The target was a DUF4488 domain-containing protein from Pseudoalteromonas, and the binder was an antibody Fv. The chemical problem was a mixed surface: a face built largely of strands, where aromatic and aliphatic side chains sit among acidic and basic ones. A binder there has to fill greasy ground without stranding charges or crowding neighbours. The structures and the binding outcomes below all come from computation; nothing was measured in the laboratory.

Target sequence: MKFLLPLFLFVSTQAISETYDGAWYFIKGEYTLKSGEIIKADNQTVVAIKTVKGDKFALTNMREGVFNGYLAGEFQTNDETYSEIITAGTSDEHHGKTFTFKGWLETTQVDGVQSVFWHHQGMVNGVLETEVWRKIKP

Starting design: VH: QVQLQQSGPGLVKPSQTLSLTCAISGDSILSGYQAWNWIRQSPSRGLEWLGRILSLRFGINDYALSVKSRITINPDTSKNQFSLQLNSVTPEDTAVYYCARDMLDDTYAYDIWGQGTLVTVSS VL: DIQMTQSPSSLSASVGDRVTITCRASQTIRGALAWYQQKPGKAPKLLIYAATKLESGVPSRFSGSGSGTDFTLTISSLQPEDFATYYCQQHYDGSTFGQGTKVEIK

Folding the sequences together gives this model.
């Protein structure tokens, strides 16, 4: 049976895309610069929402109630990674670029309430990003 | 060719908010992977970094612990500017205030400075 | 915070002298150090970045050395325009400045 490979690829693509579908709230991040300096951020100063619907994503952020920027584009997943292909944003600096990240989901109980966290790790312009996002329930 | 031009009042009464603006020419506040800083200088404290906004994939604020409860740094993308607001000032906040650019590459230094603004906190 | 301590606080020198200013960090900052020159009424001017690299347009008589905790700024032959106050600054964890070294005419 030489047809199993195409079926697995087709099924895998759809399942992975639906896994990240939803809206996500920024919790915290660490950003390691080329010098080795580590910059930390959390949701006390950064408010950001990332949404995924199928093969599309958008990310917007606000700082202290003021719009601070957005990115949008295509969203693709593969096993333990996912890619963001930038097609729009407040800066055109990244237009047409693809960024690939290691990503995984974590389900936990917090005060008897189930929460889903999206872990994000990867390189953007020589900076290592490590972020945690929490799923916003519909 | 990049220049930073500061503006704002030079006299502020105690308990009020210090407000300054830094206008950018020859570069964009929307440029990625730069930081826009406020630094002050006084005889008693010397040069003191107050905070920055970083233009990573999205904007991040990073404030000095000593002023974190009182400081706000905001971009104004339509004017290519960024601001400093320091709440509840006292005479100890009297200083020359500078804005400065930091490239987040391997230089990690303030390569461009504004002209400086003396702010006096006095009744 | 990482404290930066400069030595000396001031010095007197003649034109043509070799001048050495030191900066010590309270913990390792690897090479994340810059040197600035400041004249009265002016903003600081970047001289050296990454401990050893000369900023564009800065005369070659200025040089930086060191890594870890001990750093040195050297002016190989002091010129009249070099009478100023010099500051070191670390950017390894946050940003802190030394207290400055004033270089005066002898």
């Amino acid at each position: 049976m030489k047809f199993l490979l195409p079926l697995f690829l087709f099924v895998s693509t759809q399942a992975i895309s639906e896994t990240y579908d939803g809206a996500w709230y920024f919790i915290k991040g660490e950003y390691t610069l080329k010098s080795g300096e580590i910059i930390k951020a959390d949701n006390q100063t950064v408010v950001a929402i990332k949404t995924v619907k199928g093969d599309k994503f958008a990310l917007t952020n606000m700082r202290e109630g003021v719009f601070n920027g957005y990115l949008a584009g295509e969203f693709q997943t593969n096993d333990e990674t996912y890619s963001e292909i930038i097609t729009a944003g407040t800066s055109d600096e990244h237009h047409g670029k693809t960024f690939t990240f290691k990503g995984w989901l974590e389900t936990t109980q917090v005060d008897g309430v189930q929460s889903v966290f999206w872990h994000h790790q990867g390189m953007v312009n020589g900076v290592l990003e490590t972020e945690v996002w929490r799923k916003i329930k519909p | 060719q990049v220049q930073l031009q500061q503006s704002g009042p030079g006299l502020v009464k105690p308990s009020q908010t210090l407000s300054l603006t830094c206008a950018i020419s020859g570069d964009s506040i929307l440029s990625g992977y730069q930081a826009w800083n406020w630094i002050r200088q006084s005889p008693s404290r010397g040069l003191e970094w107050l905070g920055r906004i970083l233009s990573l994939r999205f904007g991040i604020n990073d404030y000095a612990l000593s002023v974190k409860s009182r400081i706000t740094i905001n971009p104004d993308t339509s004017k290519n500017q960024f601001s400093l607001q320091l709440n509840s000032v006292t005479p100890e906040d009297t200083a020359v205030y500078y804005c400065a650019r930091d490239m987040l590459d391997d230089t990690y230094a303030y390569d461009i400075w504004g002209q400086g603004t003396l702010v006096t906190v006095s009744s | 915070d990482i404290q930066m301590t400069q030595s000396p606080s001031s010095l007197s020198a003649s034109v043509g002298d070799r001048v050495t200013i030191t900066c010590r960090a309270s913990q390792t900052i690897r090479g994340a150090l810059a040197w600035y020159q400041q004249k009265p009424g002016k903003a600081p001017k970047l001289l050296i970045y990454a401990a050893t690299k000369l900023e564009s347009g800065v005369p070659s008589r200025f040089s930086g050395s060191g890594s870890g905790t001990d750093f040195t700024l050297t002016i190989s032959s002091l010129q009249p325009e070099d009478f100023a106050t010099y500051y070191c600054q670390q950017h390894y964890d946050g940003s802190t400045f030394g207290q400055g070294t004033k270089v005066e005419i002898k």

Residues are numbered sequentially along each chain, not by an antibody scheme. In the starting design, heavy-chain Arg52 formed a salt bridge with target Glu37, and heavy-chain Arg57 did the same with target Glu84 and Glu129. Heavy-chain Phe58 lay among target Phe26, Val46, Leu59 and Asn61. Each round mutated the parent, meaning the best design so far.

The first round combined heavy-chain Ser31→Leu and heavy-chain Tyr108→Leu. Predicted binding was essentially unchanged, and the parent was kept. Ser31, in CDR-H1, had only grazed target Glu93; Leu31 reached target Leu71 and His94, and its backbone hydrogen-bonded to His94. In CDR-H3, the Tyr108 side chain had hydrogen-bonded to the backbone of target Lys34 and Ser35, whereas Leu108 kept only contact with Ser35. The new apolar contact may have offset the lost hydrogen bonds, though the pair cannot be separated.

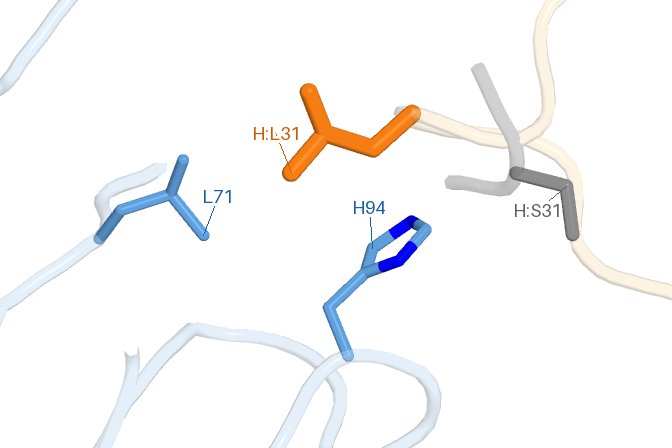
Heavy-chain Ser31→Leu near target Leu71 and His94, with the old binder laid onto the new pose; the old side chain is gray, the new one orange and the target residues blue. These views use one predicted model apiece and draw its polar contacts as dashes; the description keeps to bonds found in a majority of the models.

Next came a single mutation in CDR-H2, heavy-chain Phe58→Ile. It was predicted to strengthen binding by a large margin, and it became part of the parent. Phe58 had touched target Phe26, Val46, Leu59 and Asn61; Ile58 kept only Phe26 and Leu59. The neighbouring heavy-chain Gly59 gained a backbone hydrogen bond to target Asn61. Fewer contacts with a better outcome suggests that the aromatic ring was too bulky here and that a smaller aliphatic chain fitted better.

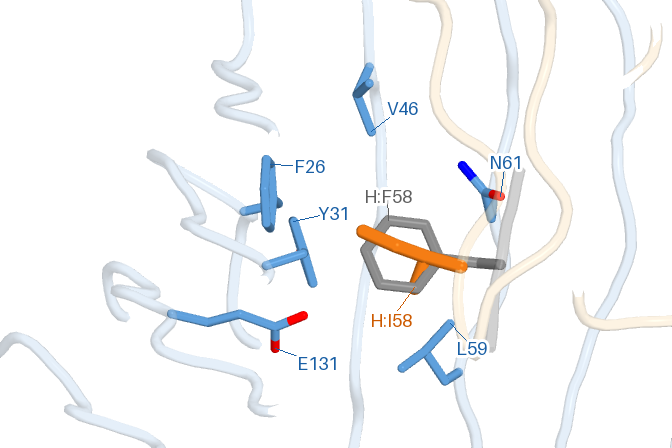
Heavy-chain Phe58→Ile with target Phe26, Tyr31, Val46, Leu59, Asn61 and Glu131.

The following round paired heavy-chain Arg52→Asn with heavy-chain Asp106→Asn. Predicted affinity fell sharply, so neither mutation was kept. Arg52, in CDR-H2, had held a salt bridge with target Glu37; Asp106, in CDR-H3, had no lasting contact with the target. The mutant's modelled placement was too uncertain to read new contacts from. Losing the positive charge opposite Glu37 is a plausible cause, since neutral Asn cannot replace it, but the double mutation leaves that unproven.

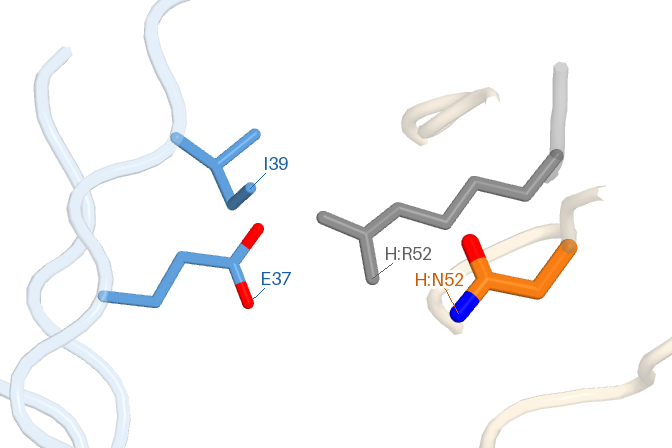
Heavy-chain Arg52→Asn with target Glu37 and Ile39.

Heavy-chain Gly32→Ser and heavy-chain Tyr108→Asp were then tried together. Predicted binding was plainly improved, and both mutations entered the parent. In CDR-H1, Gly32 had offered little more than a light touch to target Ser91 and Glu93; Ser32 hydrogen-bonded to Glu93 through both its backbone and its side chain. Asp108 exchanged the tyrosine's bond to the Ser35 backbone for a hydrogen bond to Ser35, despite lying near the like-charged target Glu37. Elsewhere, hydrogen bonds appeared from heavy-chain Tyr33 to target Asn125, from heavy-chain Arg57 to target His120, and between the backbones of light-chain Tyr92 and target Ile38. Added polar contact probably helped, but the share owed to each mutation is unknown.

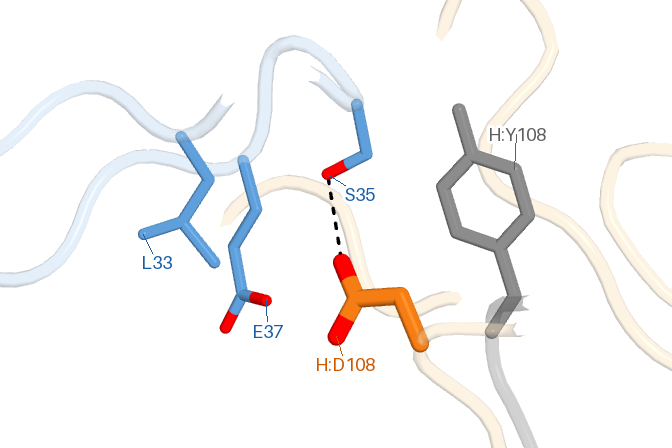
Heavy-chain Tyr108→Asp with target Leu33, Ser35 and Glu37.

Heavy-chain Gly59→Lys, in CDR-H2, left predicted affinity about level, and the parent stood. The backbone hydrogen bond to target Asn61 survived, and the long new side chain lay against Asn61 and Gly69. Meanwhile heavy-chain Leu54 lost its backbone hydrogen bond to target Arg63, and Arg57 exchanged contact with target Leu71 for Phe101. The extra reach of lysine was probably balanced by these losses; no acidic partner was seen for its charge.

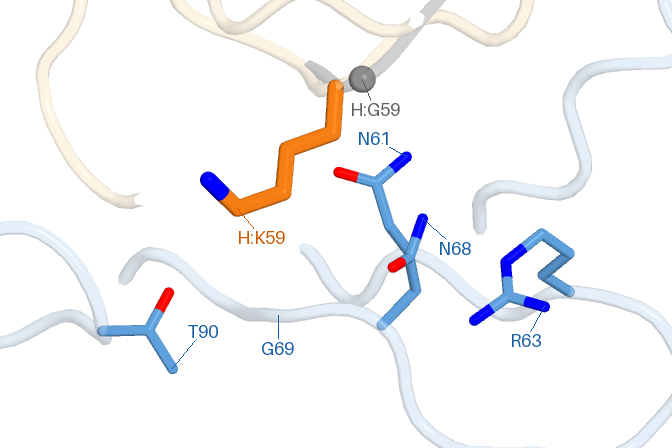
Heavy-chain Gly59→Lys with target Asn61, Arg63, Asn68, Gly69 and Thr90.

A round with one mutation in each chain, heavy-chain Ser31→Thr and light-chain Tyr92→Leu, also brought no real change in predicted binding. The parent was retained. Thr31 grazed target Glu93 much as Ser31 had. In CDR-L3, Leu92 preserved the backbone-to-backbone hydrogen bond with target Ile38. Because that bond does not depend on the side chain, it could plausibly tolerate the loss of the tyrosine ring.

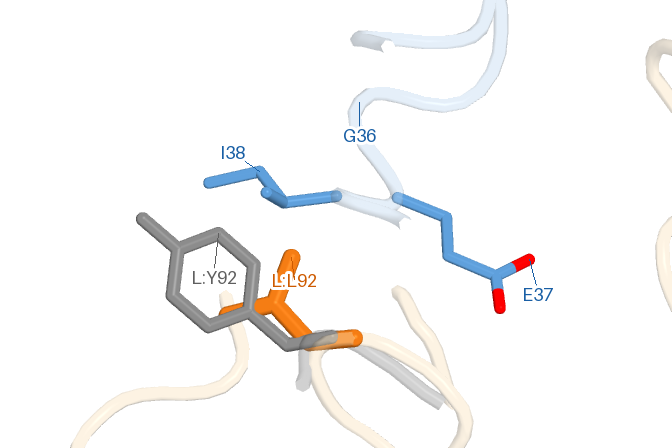
Light-chain Tyr92→Leu with target Gly36, Glu37 and Ile38.

With heavy-chain Ser32→Thr and heavy-chain Ile53→Phe, predicted affinity neither rose nor fell appreciably, and the mutations were dropped. Thr32 still rested against target Glu93 but lost both of the serine's hydrogen bonds. Phe53, in CDR-H2, stayed against target Arg63, as Ile53 had. Heavy-chain Asn61 gained a hydrogen bond to Arg63, while Arg57 lost its hydrogen bond to target His120 and its salt bridge with target Glu131. The gains and losses may have cancelled, but the contacts do not settle it.

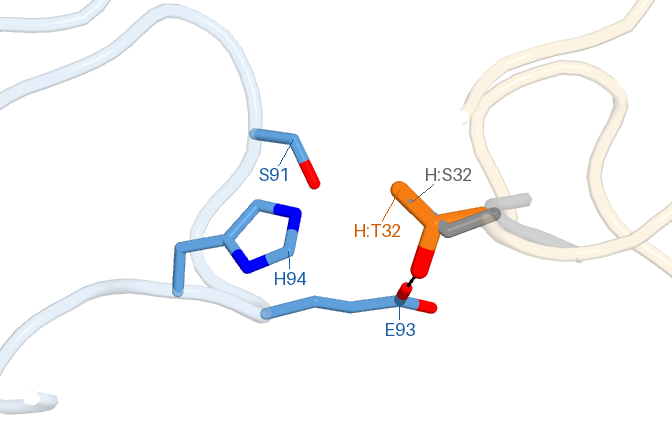
Heavy-chain Ser32→Thr with target Ser91, Glu93 and His94.

Heavy-chain Ile60→Phe was expected neither to enhance nor to reduce affinity noticeably; the parent remained in place. Ile60, in CDR-H2, had touched target Tyr31 and Ala41, and Phe60 added Ile39 and Val46. Arg57 again lost its contacts with target His120 and Glu131. The larger ring found more apolar surface, but that was probably offset by changes elsewhere.

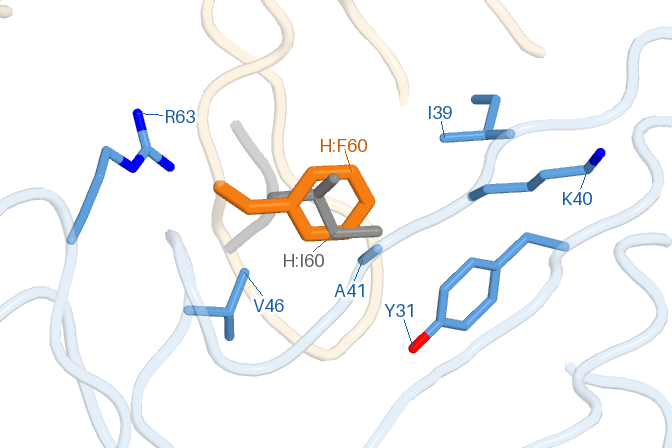
Heavy-chain Ile60→Phe with target Tyr31, Ile39, Lys40, Ala41, Val46 and Arg63.

Heavy-chain Leu30→Val and heavy-chain Leu54→Tyr together were predicted to weaken binding severely, and neither was carried forward. The direct contacts hardly moved: Val30 still only brushed target Glu93, and Tyr54 kept both its contact with target Ile39 and its backbone hydrogen bond to target Arg63. Heavy-chain Arg52 lost contact with Ile39. Arg57 lost target His120 and Glu131, but the same losses had accompanied neutral rounds. The contacts therefore do not explain so large a fall.

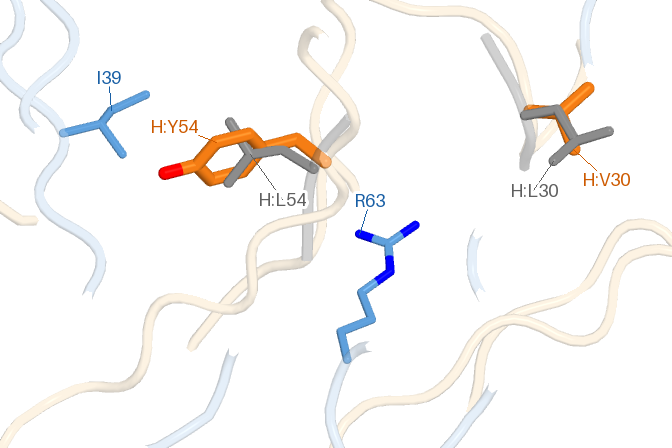
Heavy-chain Leu54→Tyr and Leu30→Val with target Ile39 and Arg63.

Position 32 was revisited with heavy-chain Ser32→Phe alone. This was expected to reduce affinity plainly, and the serine stayed. Phe32 kept the backbone hydrogen bond to target Glu93 but lost the one made by the serine side chain, leaning on target His94 instead. Heavy-chain Tyr33 also lost its hydrogen bond to target Asn125. A large nonpolar ring is probably a poorer neighbour for charged Glu93 than a small hydroxyl-bearing residue.

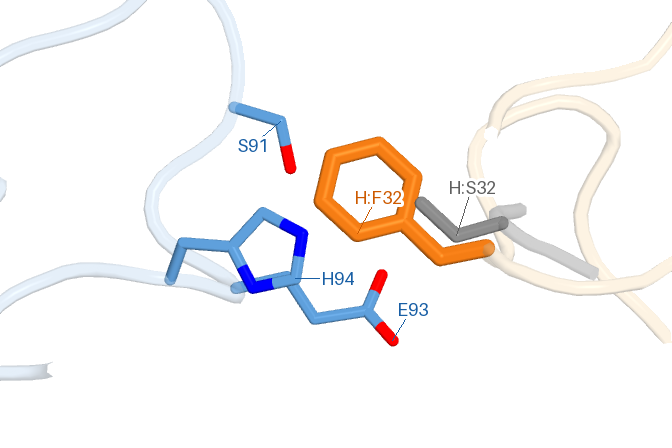
Heavy-chain Ser32→Phe with target Ser91, Glu93 and His94.

Heavy-chain Ile58→Leu was combined with light-chain Ala32→Val. Predicted binding improved plainly, and both mutations joined the parent. Leu58 kept target Phe26 and Leu59 and added Asn61. In CDR-L1, Ala32 had made no lasting contact, while Val32 reached target Ser35 and Gly36. Arg57 lost its salt bridge with target Glu131. Slightly fuller aliphatic contact in both chains is a reasonable explanation, though neither mutation was tested alone.

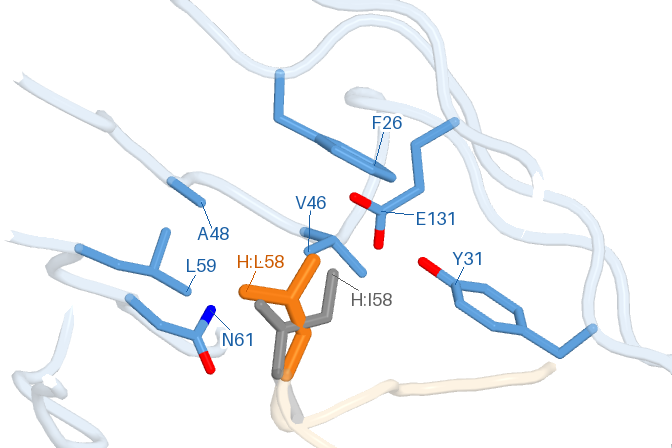
Heavy-chain Ile58→Leu with target Phe26, Tyr31, Val46, Ala48, Leu59, Asn61 and Glu131.

Heavy-chain Ile53→Glu and heavy-chain Leu58→Pro sent predicted affinity down steeply, and the parent was unchanged. Glu53 lost the isoleucine's contact with target Arg63, and no salt bridge took its place. Pro58 made only slight contact with target Tyr31, Asn61 and Glu131, losing Phe26 and Leu59. Proline's smaller side chain probably left the apolar site poorly filled, but the two mutations cannot be told apart.

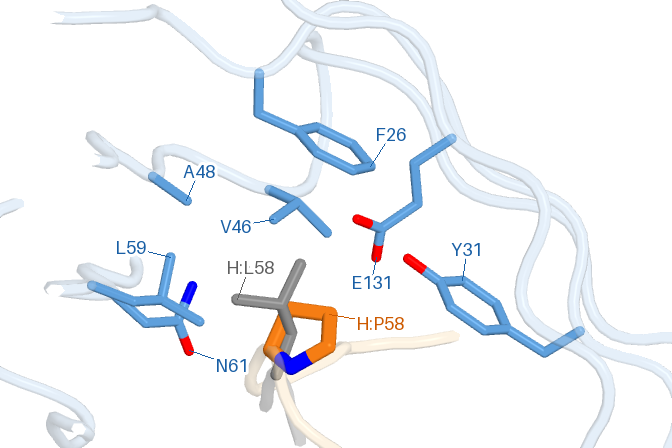
Heavy-chain Leu58→Pro with target Phe26, Tyr31, Val46, Ala48, Leu59, Asn61 and Glu131.

In CDR-H3, heavy-chain Asp105→Asn gave predicted binding on a par with the parent, which was kept. Asp105 had made only marginal contact with target Lys34 and Ser35. Asn105 settled against Lys34, and its side chain hydrogen-bonded to the backbone of target Asn125. Giving up a negative charge near Lys34 may have offset that new bond.

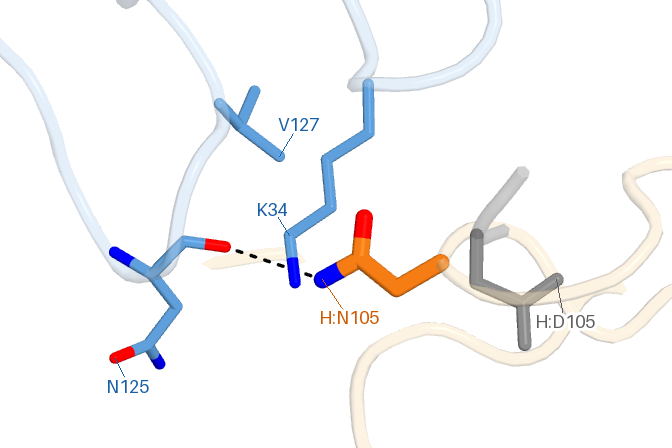
Heavy-chain Asp105→Asn with target Lys34, Asn125 and Val127.

Heavy-chain Leu56→Asp and heavy-chain Leu58→Phe were predicted to weaken binding drastically, and both were discarded. Asp56 lost the leucine's contact with target Tyr31. Phe58 touched target Leu59, Glu131 and Trp133 but no longer Phe26, although its backbone hydrogen-bonded to Asn61. Arg57 lost its salt bridge with target Glu84. An acidic side chain in an apolar spot and a bulky ring at 58 both look unfavourable, but their shares are unresolved.

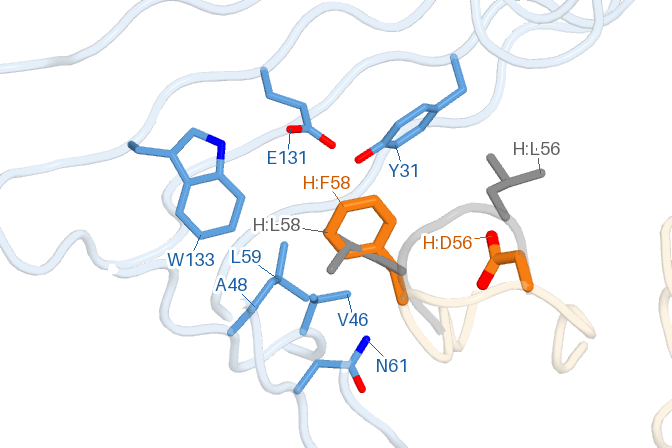
Heavy-chain Leu58→Phe and Leu56→Asp with target Tyr31, Val46, Ala48, Leu59, Asn61, Glu131 and Trp133.

The best design overall was the parent carrying heavy-chain Gly32→Ser, Phe58→Leu and Tyr108→Asp with light-chain Ala32→Val. Its predicted binding was far better than that of the starting design.

Final design: VH: QVQLQQSGPGLVKPSQTLSLTCAISGDSILSSYQAWNWIRQSPSRGLEWLGRILSLRLGINDYALSVKSRITINPDTSKNQFSLQLNSVTPEDTAVYYCARDMLDDTDAYDIWGQGTLVTVSS VL: DIQMTQSPSSLSASVGDRVTITCRASQTIRGVLAWYQQKPGKAPKLLIYAATKLESGVPSRFSGSGSGTDFTLTISSLQPEDFATYYCQQHYDGSTFGQGTKVEIK

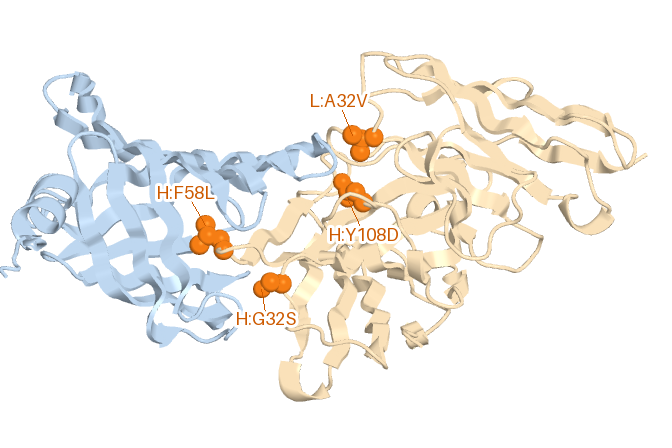
The whole final complex, with the target pale blue, the binder pale orange and the side chains that differ from the starting design shown as orange spheres.

For this target, the predictions favor a CDR-H2 that carries most of the interface. Heavy-chain position 58 wants a mid-sized aliphatic residue against target Phe26 and Leu59: isoleucine clearly beat phenylalanine, and leucine did well alongside a light-chain change. Proline and a return to phenylalanine both came with large losses, though in double mutations. Leucine at 56, against target Tyr31, and arginine at 52, facing target Glu37, are best kept, with the same caution. So is leucine at 54, although the contacts do not show why. Arg57 bridges target Glu84 and Glu129 but was never mutated, so its importance is inferred.

Heavy-chain position 32 favors a small hydroxyl-bearing residue beside target Glu93, and a large aromatic ring is best avoided. Aspartate at heavy-chain 108 and valine at light-chain 32 belong to the best design, but their separate value is untested. Heavy-chain positions 59, 60 and 105 tolerated the single changes tried, so they offer room for variation more than an evident route to stronger predicted binding.